# A helical minibinder on the surface of D-alanine--D-alanine ligase

The binder covers a mixed surface on D-alanine--D-alanine ligase from Gammaproteobacteria: a helix presenting aromatic and small side chains, its neighbouring loops, and a region rich in acidic residues. All structures and binding outcomes here are computed predictions rather than measurements.

Target sequence: MKALKQQKIAVLYGGNSAERDVSLASGQAVLAALRQQGYDVQGIDTKDFPLEKLKEQGIERVFNILHGRGGEDGSLQGLLEQLAIPYTGCGVMTSALTMDKMRTKMLWKAFGLPIADMVIVHKSQFAELDCEAVVKKLGLPLMVKPSQEGSSVGLTKVKTVDELQGAVAYALQFDETVLIEEWLAGDEFSVPVLDGEVLPAVKIVPEGEFYDYEAKYVSDNTQYFCPAGLSEEREQEIRTLVKRAYDIVGCRGWSRIDVMSDAQGNFRLVEVNTTPGMTSHSLFPKSAKTVGYSFEQLVEKILELSV

Starting binder sequence: SAMRRLRRAFAGAHEQNRERHERRAARLRSILRRRGPGDRSPDTRFKRRLLERTERHLAEADRKFAKAYAELRRQE

Predicted structure:
Amino acid sequence: MKALKQQKIAVLYGGNSAERDVSLASGQAVLAALRQQGYDVQGIDTKDFPLEKLKEQGIERVFNILHGRGGEDGSLQGLLEQLAIPYTGCGVMTSALTMDKMRTKMLWKAFGLPIADMVIVHKSQFAELDCEAVVKKLGLPLMVKPSQEGSSVGLTKVKTVDELQGAVAYALQFDETVLIEEWLAGDEFSVPVLDGEVLPAVKIVPEGEFYDYEAKYVSDNTQYFCPAGLSEEREQEIRTLVKRAYDIVGCRGWSRIDVMSDAQGNFRLVEVNTTPGMTSHSLFPKSAKTVGYSFEQLVEKILELSV
Amino acid sequence: SAMRRLRRAFAGAHEQNRERHERRAARLRSILRRRGPGDRSPDTRFKRRLLERTERHLAEADRKFAKAYAELRRQE
């Protein structure tokens, strides 16, 4: 196999998902970093390019920075496997699995890992939804979310039983499967993993009640702390938990696992991001910087892990 | 009827979607107005693209709400 700097590399970004704009920003940053480091690299917006033609174009390796559906759901990975093109990040099985919050959480729970208690509602069961029974089981407030959307799309905090049906109907606009979860009243964390090494947790303090779409992409007031302000013992605890979560779902290369704490401070796994954001405001680079990675070094390391 | 209650829920969901996009667009316009048209920072360029996408989604949400509400009213 040729050295990486002798290979033609494509950075895949943009696409057609709801996360297109973040992917464009991340992709431009990654592309610039690789060019600065001397790689033979081109950017390809997958909205405008038939991916089956990557081999005809002479592409030998892919840096995948497509966020959301089409980039994190296994479909791209399956195509690249058929083309025999090495790529960054998780493979087919893990990408497909972790795109689905319901199935990811069920797998974690089966291994005894902590998640929020939940009720699952498929659209075919919506007419039979008993909101009073759900509230009796899970309490209030509740978090209602679609199973297969990123960037906090379709999320609703439900404060009263009367709001629950509407919140489920809203989430069903984004997915056929909706999760109704107990509310996690503690802190929010995001924990990067690079080459199987867990990086320092990032604590997220949103302007509003939780780290929603507005807090991620619109607000100037969301605060991020790395180090997270956890005691040494609690930092080790969250990192040990994240390592187990990462290994159980079969992640490789890089990924980011979101964790929240409940009112008693106990950690609960939330989701996996197999293609984390890589903009100047993104959490993965923020954590990596605290352990000595420049943005360019981080990008290069992720590329070196491609298989 | 049960079916009518379901249709109200989905009409409400479309209205909620419209309202969320409307608030997002309004907030983005306010931020961009304060920064001015000459601000070329990456975050400002990102927010301009996001505003354009949000306005397209708002127009779509308006159409879906109008359709759902018309269906509900036909059954009253």
């Amino acid at each position: 196999m040729k050295a990486l700097k002798q290979q033609k590399i494509a950075v895949l970004y943009g696409g057609n998902s709801a996360e297109r704009d973040v992917s464009l920003a991340s992709g431009q940053a990654v592309l610039a970093a690789l060019r600065q480091q001397g790689y033979d690299v081109q950017g390809i917006d997958t909205k405008d390019f038939p991916l089956e033609k990557l081999k005809e174009q002479g592409i030998e390796r892919v840096f995948n920075i497509l966020h959301g559906r089409g980039g994190e759901d296994g479909s791209l990975q399956g195509l690249l496997e058929q083309l025999a093109i090495p790529y960054t990040g998780c493979g087919v099985m893990t990408s497909a699995l972790t795109m689905d919050k319901m199935r990811t959480k069920m797998l974690w729970k089966a291994f005894g890992l902590p998640i929020a208690d939940m009720v699952i509602v498929h659209k075919s069961q919506f007419a039979e939804l008993d909101c009073e029974a759900v509230v009796k089981k899970l309490g209030l407030p509740l978090m209602v979310k679609p199973s297969q959307e990123g960037s906090s799309v379709g999320l609703t905090k439900v404060k009263t039983v009367d709001e629950l049906q509407g919140a489920v109907a809203y989430a069903l606009q984004f997915d056929e499967t909706v999760l109704i979860e107990e509310w996690l009243a503690g802190d929010e964390f995001s924990v990067p993993v690079l080459d199987g090494e867990v990086l320092p947790a990032v604590k997220i303090v949103p302007e509003g009640e939780f780290y929603d779409y507005e807090a991620k992409y619109v607000s100037d007031n969301t605060q991020y702390f790395c180090p997270a302000g956890l005691s040494e013992e609690r930092e080790q605890e969250i990192r040990t938990l994240v390592k187990r979560a990462y290994d159980i779902v079969g992640c490789r290369g890089w990924s980011r696992i979101d964790v929240m704490s409940d009112a008693q401070g106990n950690f609960r796994l939330v989701e996996v991001n197999t293609t984390p954001g890589m903009t100047s405001h993104s959490l993965f680079p923020k954590s990596a910087k605290t352990v000595g990675y420049s943005f360019e070094q981080l990008v290069e390391k992720i590329l070196e892990l491609s298989v | 009827s049960a079916m009518r209650r379901l249709r109200r829920a989905f009409a409400g969901a479309h209205e909620q979607n419209r309202e969320r996009h409307e608030r997002r667009a309004a907030r983005l316009r306010s931020i961009l107005r304060r920064r001015g048209p000459g601000d070329r920072s990456p975050d400002t360029r990102f927010k301009r693209r996001l505003l354009e996408r949000t306005e397209r989604h708002l127009a779509e949400a308006d159409r879906k709400f109008a359709k759902a509400y018309a269906e509900l009213r036909r059954q009253e």

The 76-residue binder's first helix runs from target Phe126 past Tyr170 to Val218, while its second faces target Asp21 and Tyr217. Each design is compared with the baseline, the best design up to that point, which changes only when a mutation is carried forward.

## H14S

When introduced into this binder, H14S impairs predicted binding. Serine, like the first-helix histidine it replaces, hydrogen-bonds to target Gln173. The contacts therefore leave the loss unexplained, though histidine's greater reach may matter.

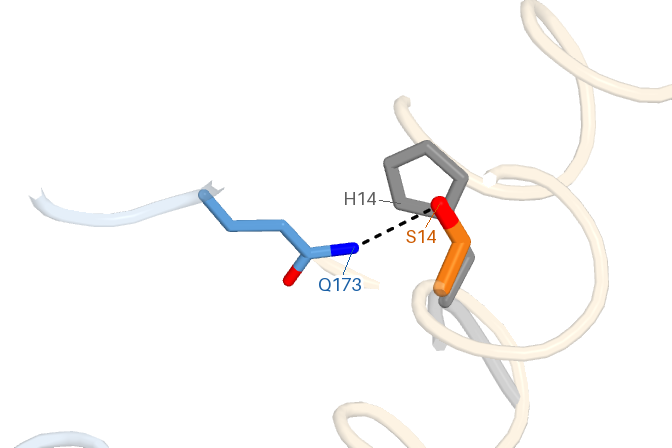
H14S beside target Gln173, with the old side chain gray, the new one orange and target residues blue. Dashes in these pictures mark polar contacts in a single prediction; a bond that most other predictions lack is treated as absent in the text.

## Q16Y

The binder is changed by Q16Y, and predicted binding weakens. Glutamine and tyrosine both rest against target Tyr170. The ring finds no new partner and may be harder to accommodate than the flexible amide.

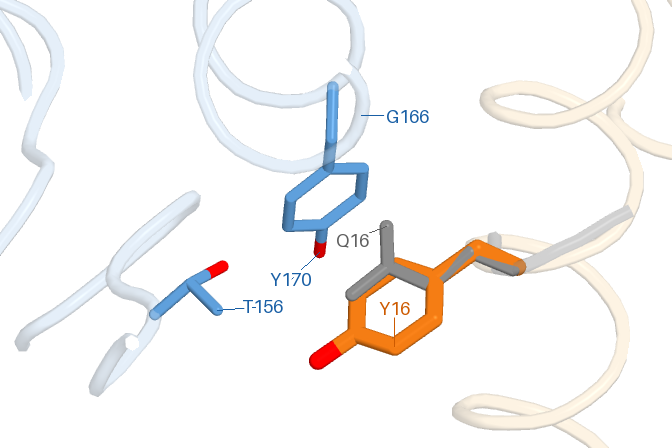
Q16Y with target Thr156, Gly166 and Tyr170.

## F10Y

With F10Y installed, the binder is expected to bind about equally well. Phenylalanine contacts target Phe126, Ala169 and Leu172, whereas tyrosine retains only Phe126. An aromatic ring may suffice here without that exact fit.

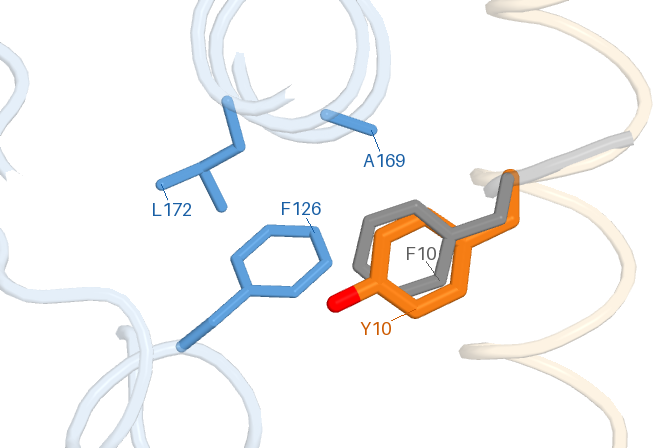
F10Y with target Phe126, Ala169 and Leu172.

## R53Q

R53Q yields a binder predicted to grip about as firmly as the baseline. This second-helix arginine forms a salt bridge with target Asp21 but also lies against the positive target Arg20. Glutamine only grazes the surface, so the lost attraction and relieved repulsion may cancel.

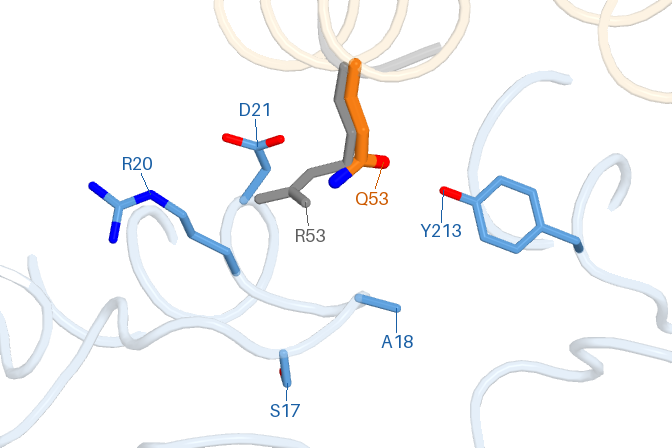
R53Q with target Ala18, Arg20, Asp21 and Tyr213.

## R49A

The R49A variant probably binds about equally well, according to the model. Alanine gives up the salt bridge to target Asp21 and scarcely reaches that residue. Exposed ion pairs often contribute little because water competes for both charges.

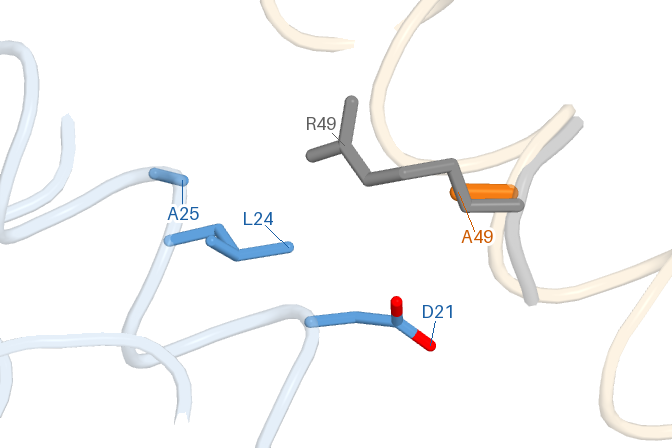
R49A with target Asp21, Leu24 and Ala25.

## R20H

The R20H variant's predicted affinity decreases. Binder Arg20, midway along the first helix, hydrogen-bonds to target Thr156 and the backbone of Leu155 while lying against Tyr170. Histidine keeps only the Tyr170 contact, suggesting that a long donor is needed to reach the loop.

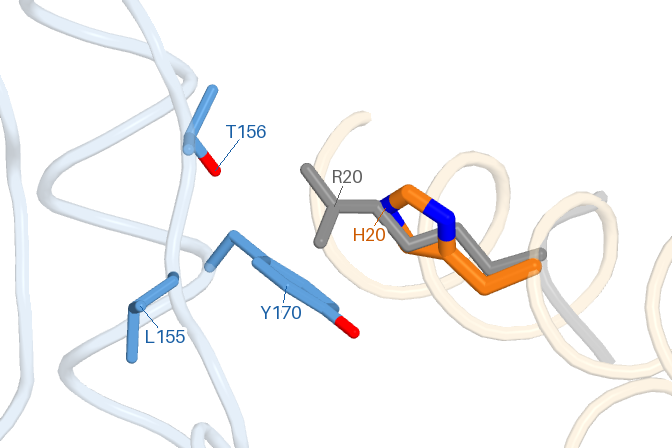
R20H with target Leu155, Thr156 and Tyr170.

## A13D

Introducing A13D impairs predicted binding. Binder Ala13 nestles against target Ala169 and Tyr170, with a backbone hydrogen bond to Gln173. The variant cannot be placed reliably, so its contacts are unknown, but a larger, charged side chain plausibly fits this close approach poorly.

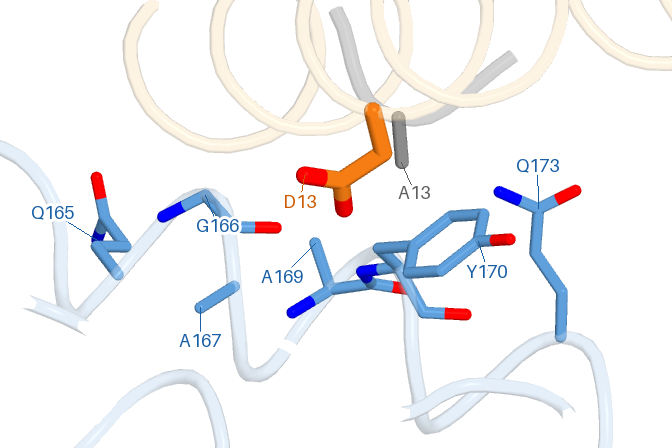
A13D laid onto the earlier design's pose, with target Ala169, Tyr170 and Gln173.

## H57Q

The mutation H57Q enhances predicted binding. Neither side chain at this second-helix position touches the target consistently, although binder Arg53 gains contact with target Ala18. The benefit may be indirect, perhaps reflecting glutamine's greater helix propensity. H57Q is carried forward.

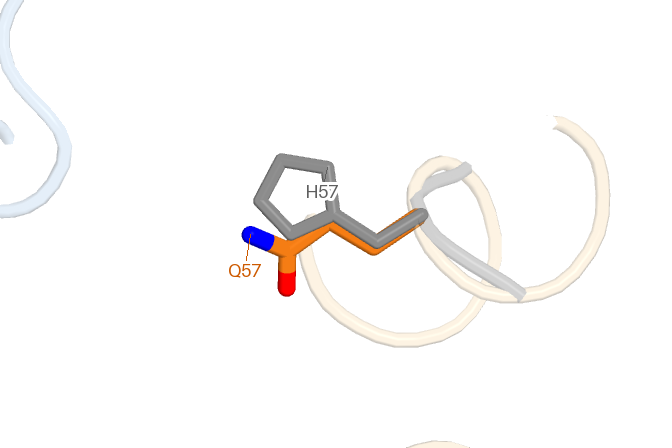
H57Q, with no target residue close enough to be drawn.

## A13N

With A13N installed, the binder is predicted to be far inferior. Asparagine keeps alanine's packing against target Ala169 and Tyr170 and hydrogen-bonds to their backbones and to Gln173. Its neighbours, however, disengage: binder His14 loses Gln173, Gln16 loses Tyr170, and Arg20 loses the Leu155 backbone. Since aspartate also fares poorly, added bulk or polarity here probably disturbs the seating of the helix.

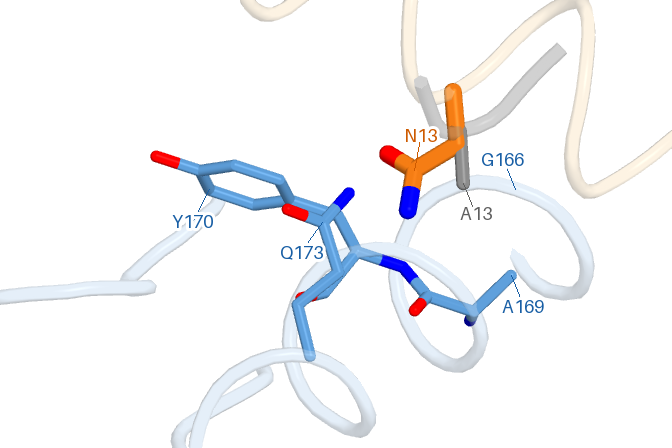
A13N with target Gly166, Ala169, Tyr170 and Gln173.

## F46R

F46R yields a binder predicted to grip far more firmly than the baseline. The second-helix phenylalanine lies against target Asp21, Val22 and Tyr217; arginine keeps only Tyr217, and the whole binder shifts. At the start of the first helix, Leu6 and Phe10 leave target Phe126 for Gln165 and Tyr170, respectively, while Ala9 reaches Glu163.

A positive side chain may suit this acidic neighbourhood, but it forms no salt bridge, and the gain more likely reflects the new placement. F46R joins H57Q in the baseline.

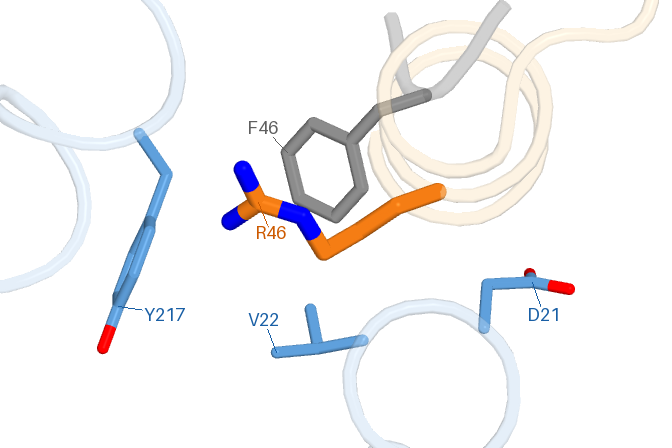
F46R with target Asp21, Val22 and Tyr217.

## R27H

In the model, the R27H variant binds about as well as the baseline. This first-helix position trades contact with target Val218 for Ser219. Binder Arg46 gains target Asp21, while Ile31 and Pro42 lose contacts, suggesting a roughly even exchange.

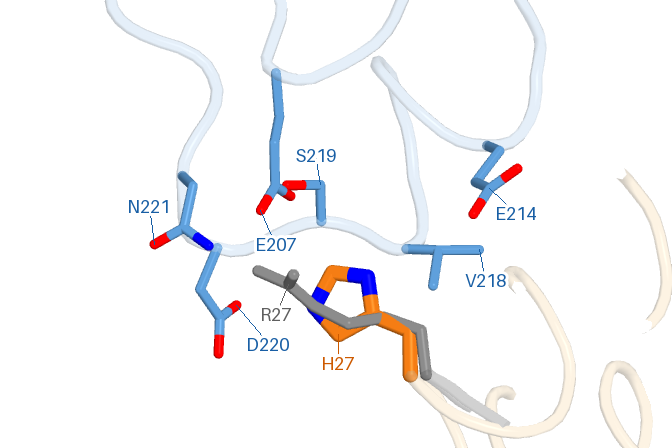
R27H with target Val218, Ser219 and Asp220.

## R27L

The R27L variant's predicted affinity is maintained. Leucine rests on target Val218 as arginine does. Binder Arg46 gains a hydrogen bond to the target Tyr217 backbone, while Arg34 loses its salt bridge to Asp220. Neither substitution at position 27 suggests a need for positive charge.

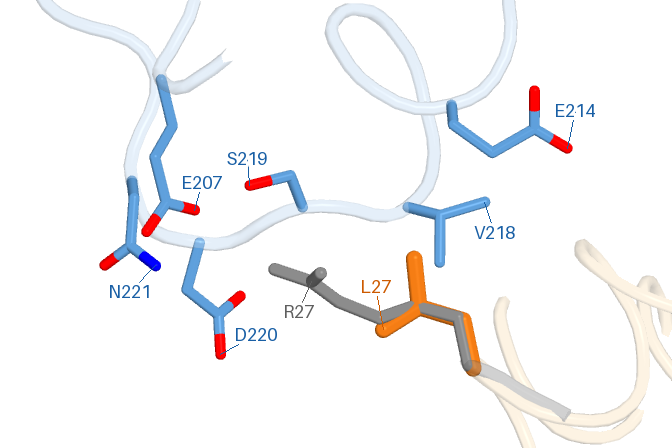
R27L with target Glu214, Val218 and Asp220.

## R24T

When introduced, R24T has essentially no effect on predicted binding. Binder Arg24 pairs with target Asp212 and Glu214 and lies against Val218; threonine merely brushes the latter two. Binder Arg45 also loses its bridge to target Asp21. These ion pairs may barely repay the cost of shedding water.

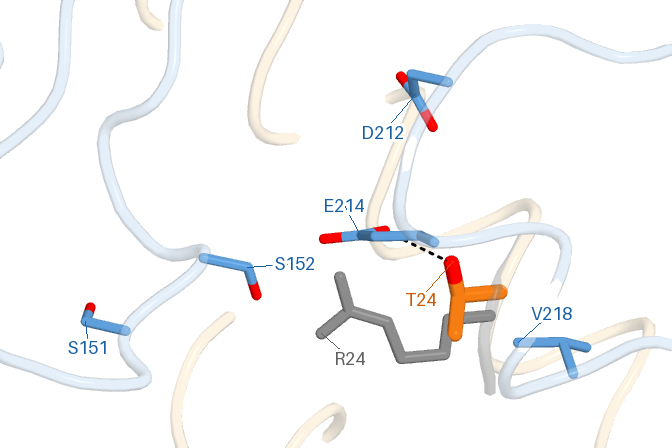
R24T with target Asp212, Glu214 and Val218.

## R34K

The binder is changed by R34K, with no net effect on computed binding. Arginine, late in the first helix, forms a salt bridge to target Asp220, whereas lysine has no lasting partner. Binder Ile31 and Pro42 also lose contacts, so this edge appears to contribute little.

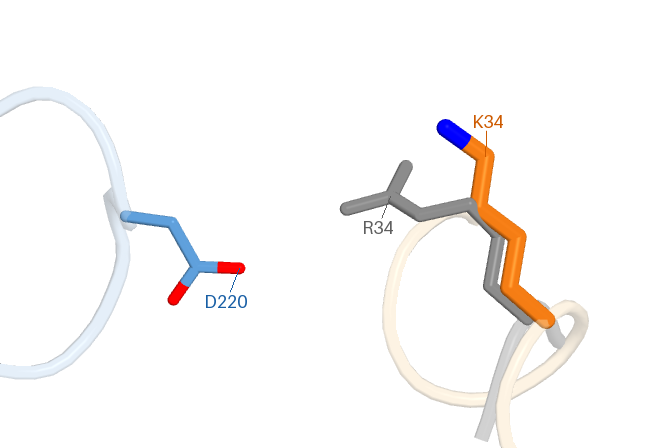
R34K with target Asp220.

## A61W

With A61W installed, the binder is predicted to be equivalent. Alanine on the second helix touches target Phe174, and tryptophan adds Val153. Binder His21 meanwhile exchanges Val153 for a hydrogen bond to the target Ser151 backbone, so the ring may mostly redistribute existing packing.

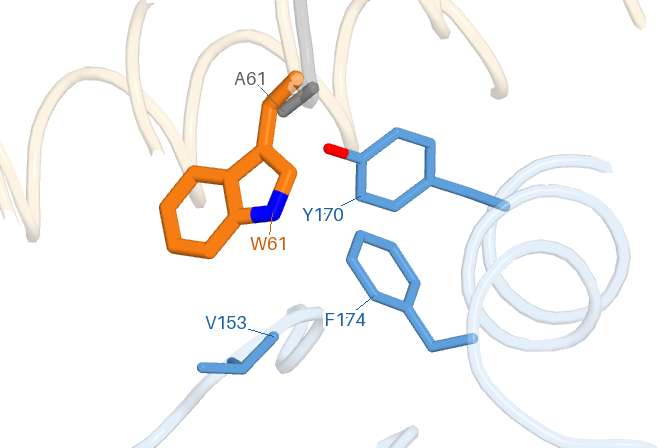
A61W with target Val153, Tyr170 and Phe174.

## A61D

A61D yields a binder expected to grip about as firmly as the baseline. Aspartate keeps the contact with target Phe174. Elsewhere, binder Arg24 and Leu50 gain target Tyr213, while Arg34 and Arg35 lose their bridges to Asp220. Tolerance of both tryptophan and aspartate suggests that position 61 is partly exposed.

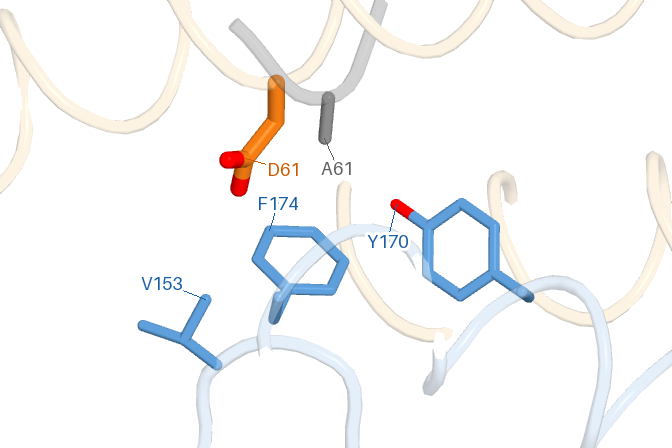
A61D with target Val153, Tyr170 and Phe174.

## The resulting design

The best design overall is H57Q+F46R, which has a confidently modelled interface and is predicted to bind far better than the starting binder.

Final binder sequence: SAMRRLRRAFAGAHEQNRERHERRAARLRSILRRRGPGDRSPDTRRKRRLLERTERQLAEADRKFAKAYAELRRQE

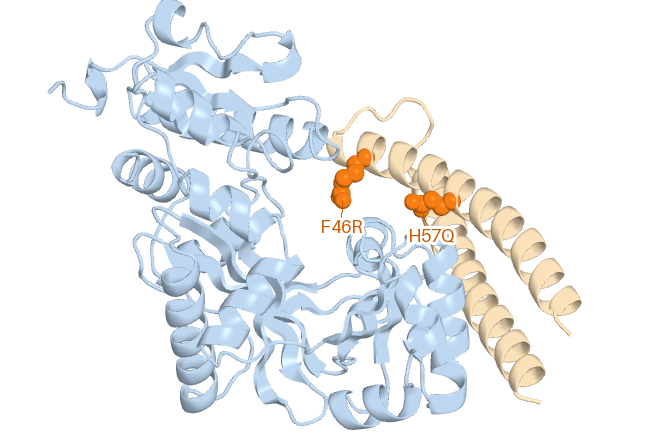
The final complex, with the target pale blue, the binder pale orange and the H57Q+F46R side chains as orange spheres.

## What the target asks of a binder

The predictions favor a first helix seated closely against target Tyr170 and the adjoining loop. On the binder, this calls for a small alanine at 13, histidine at 14, glutamine at 16 and a long donor, arginine, at 20. These preferences come from the earlier pose, but all four residues remain engaged in the final one, where His14 hydrogen-bonds to Tyr170 and Arg20 to the backbones of target Ser152 and Leu155.

On the second helix, the predictions favor arginine over phenylalanine at 46, against target Tyr217, and glutamine over histidine at 57, which meets target Val153 in the final pose. Binder positions 24, 27, 34, 49, 53 and 61 tolerate the substitutions tried, as does the aromatic position 10, and individual salt bridges to the acidic region appear dispensable. The mutations to avoid are those that shorten positions 14 or 20, put a bulky ring at 16 or, above all, introduce a larger polar side chain at 13.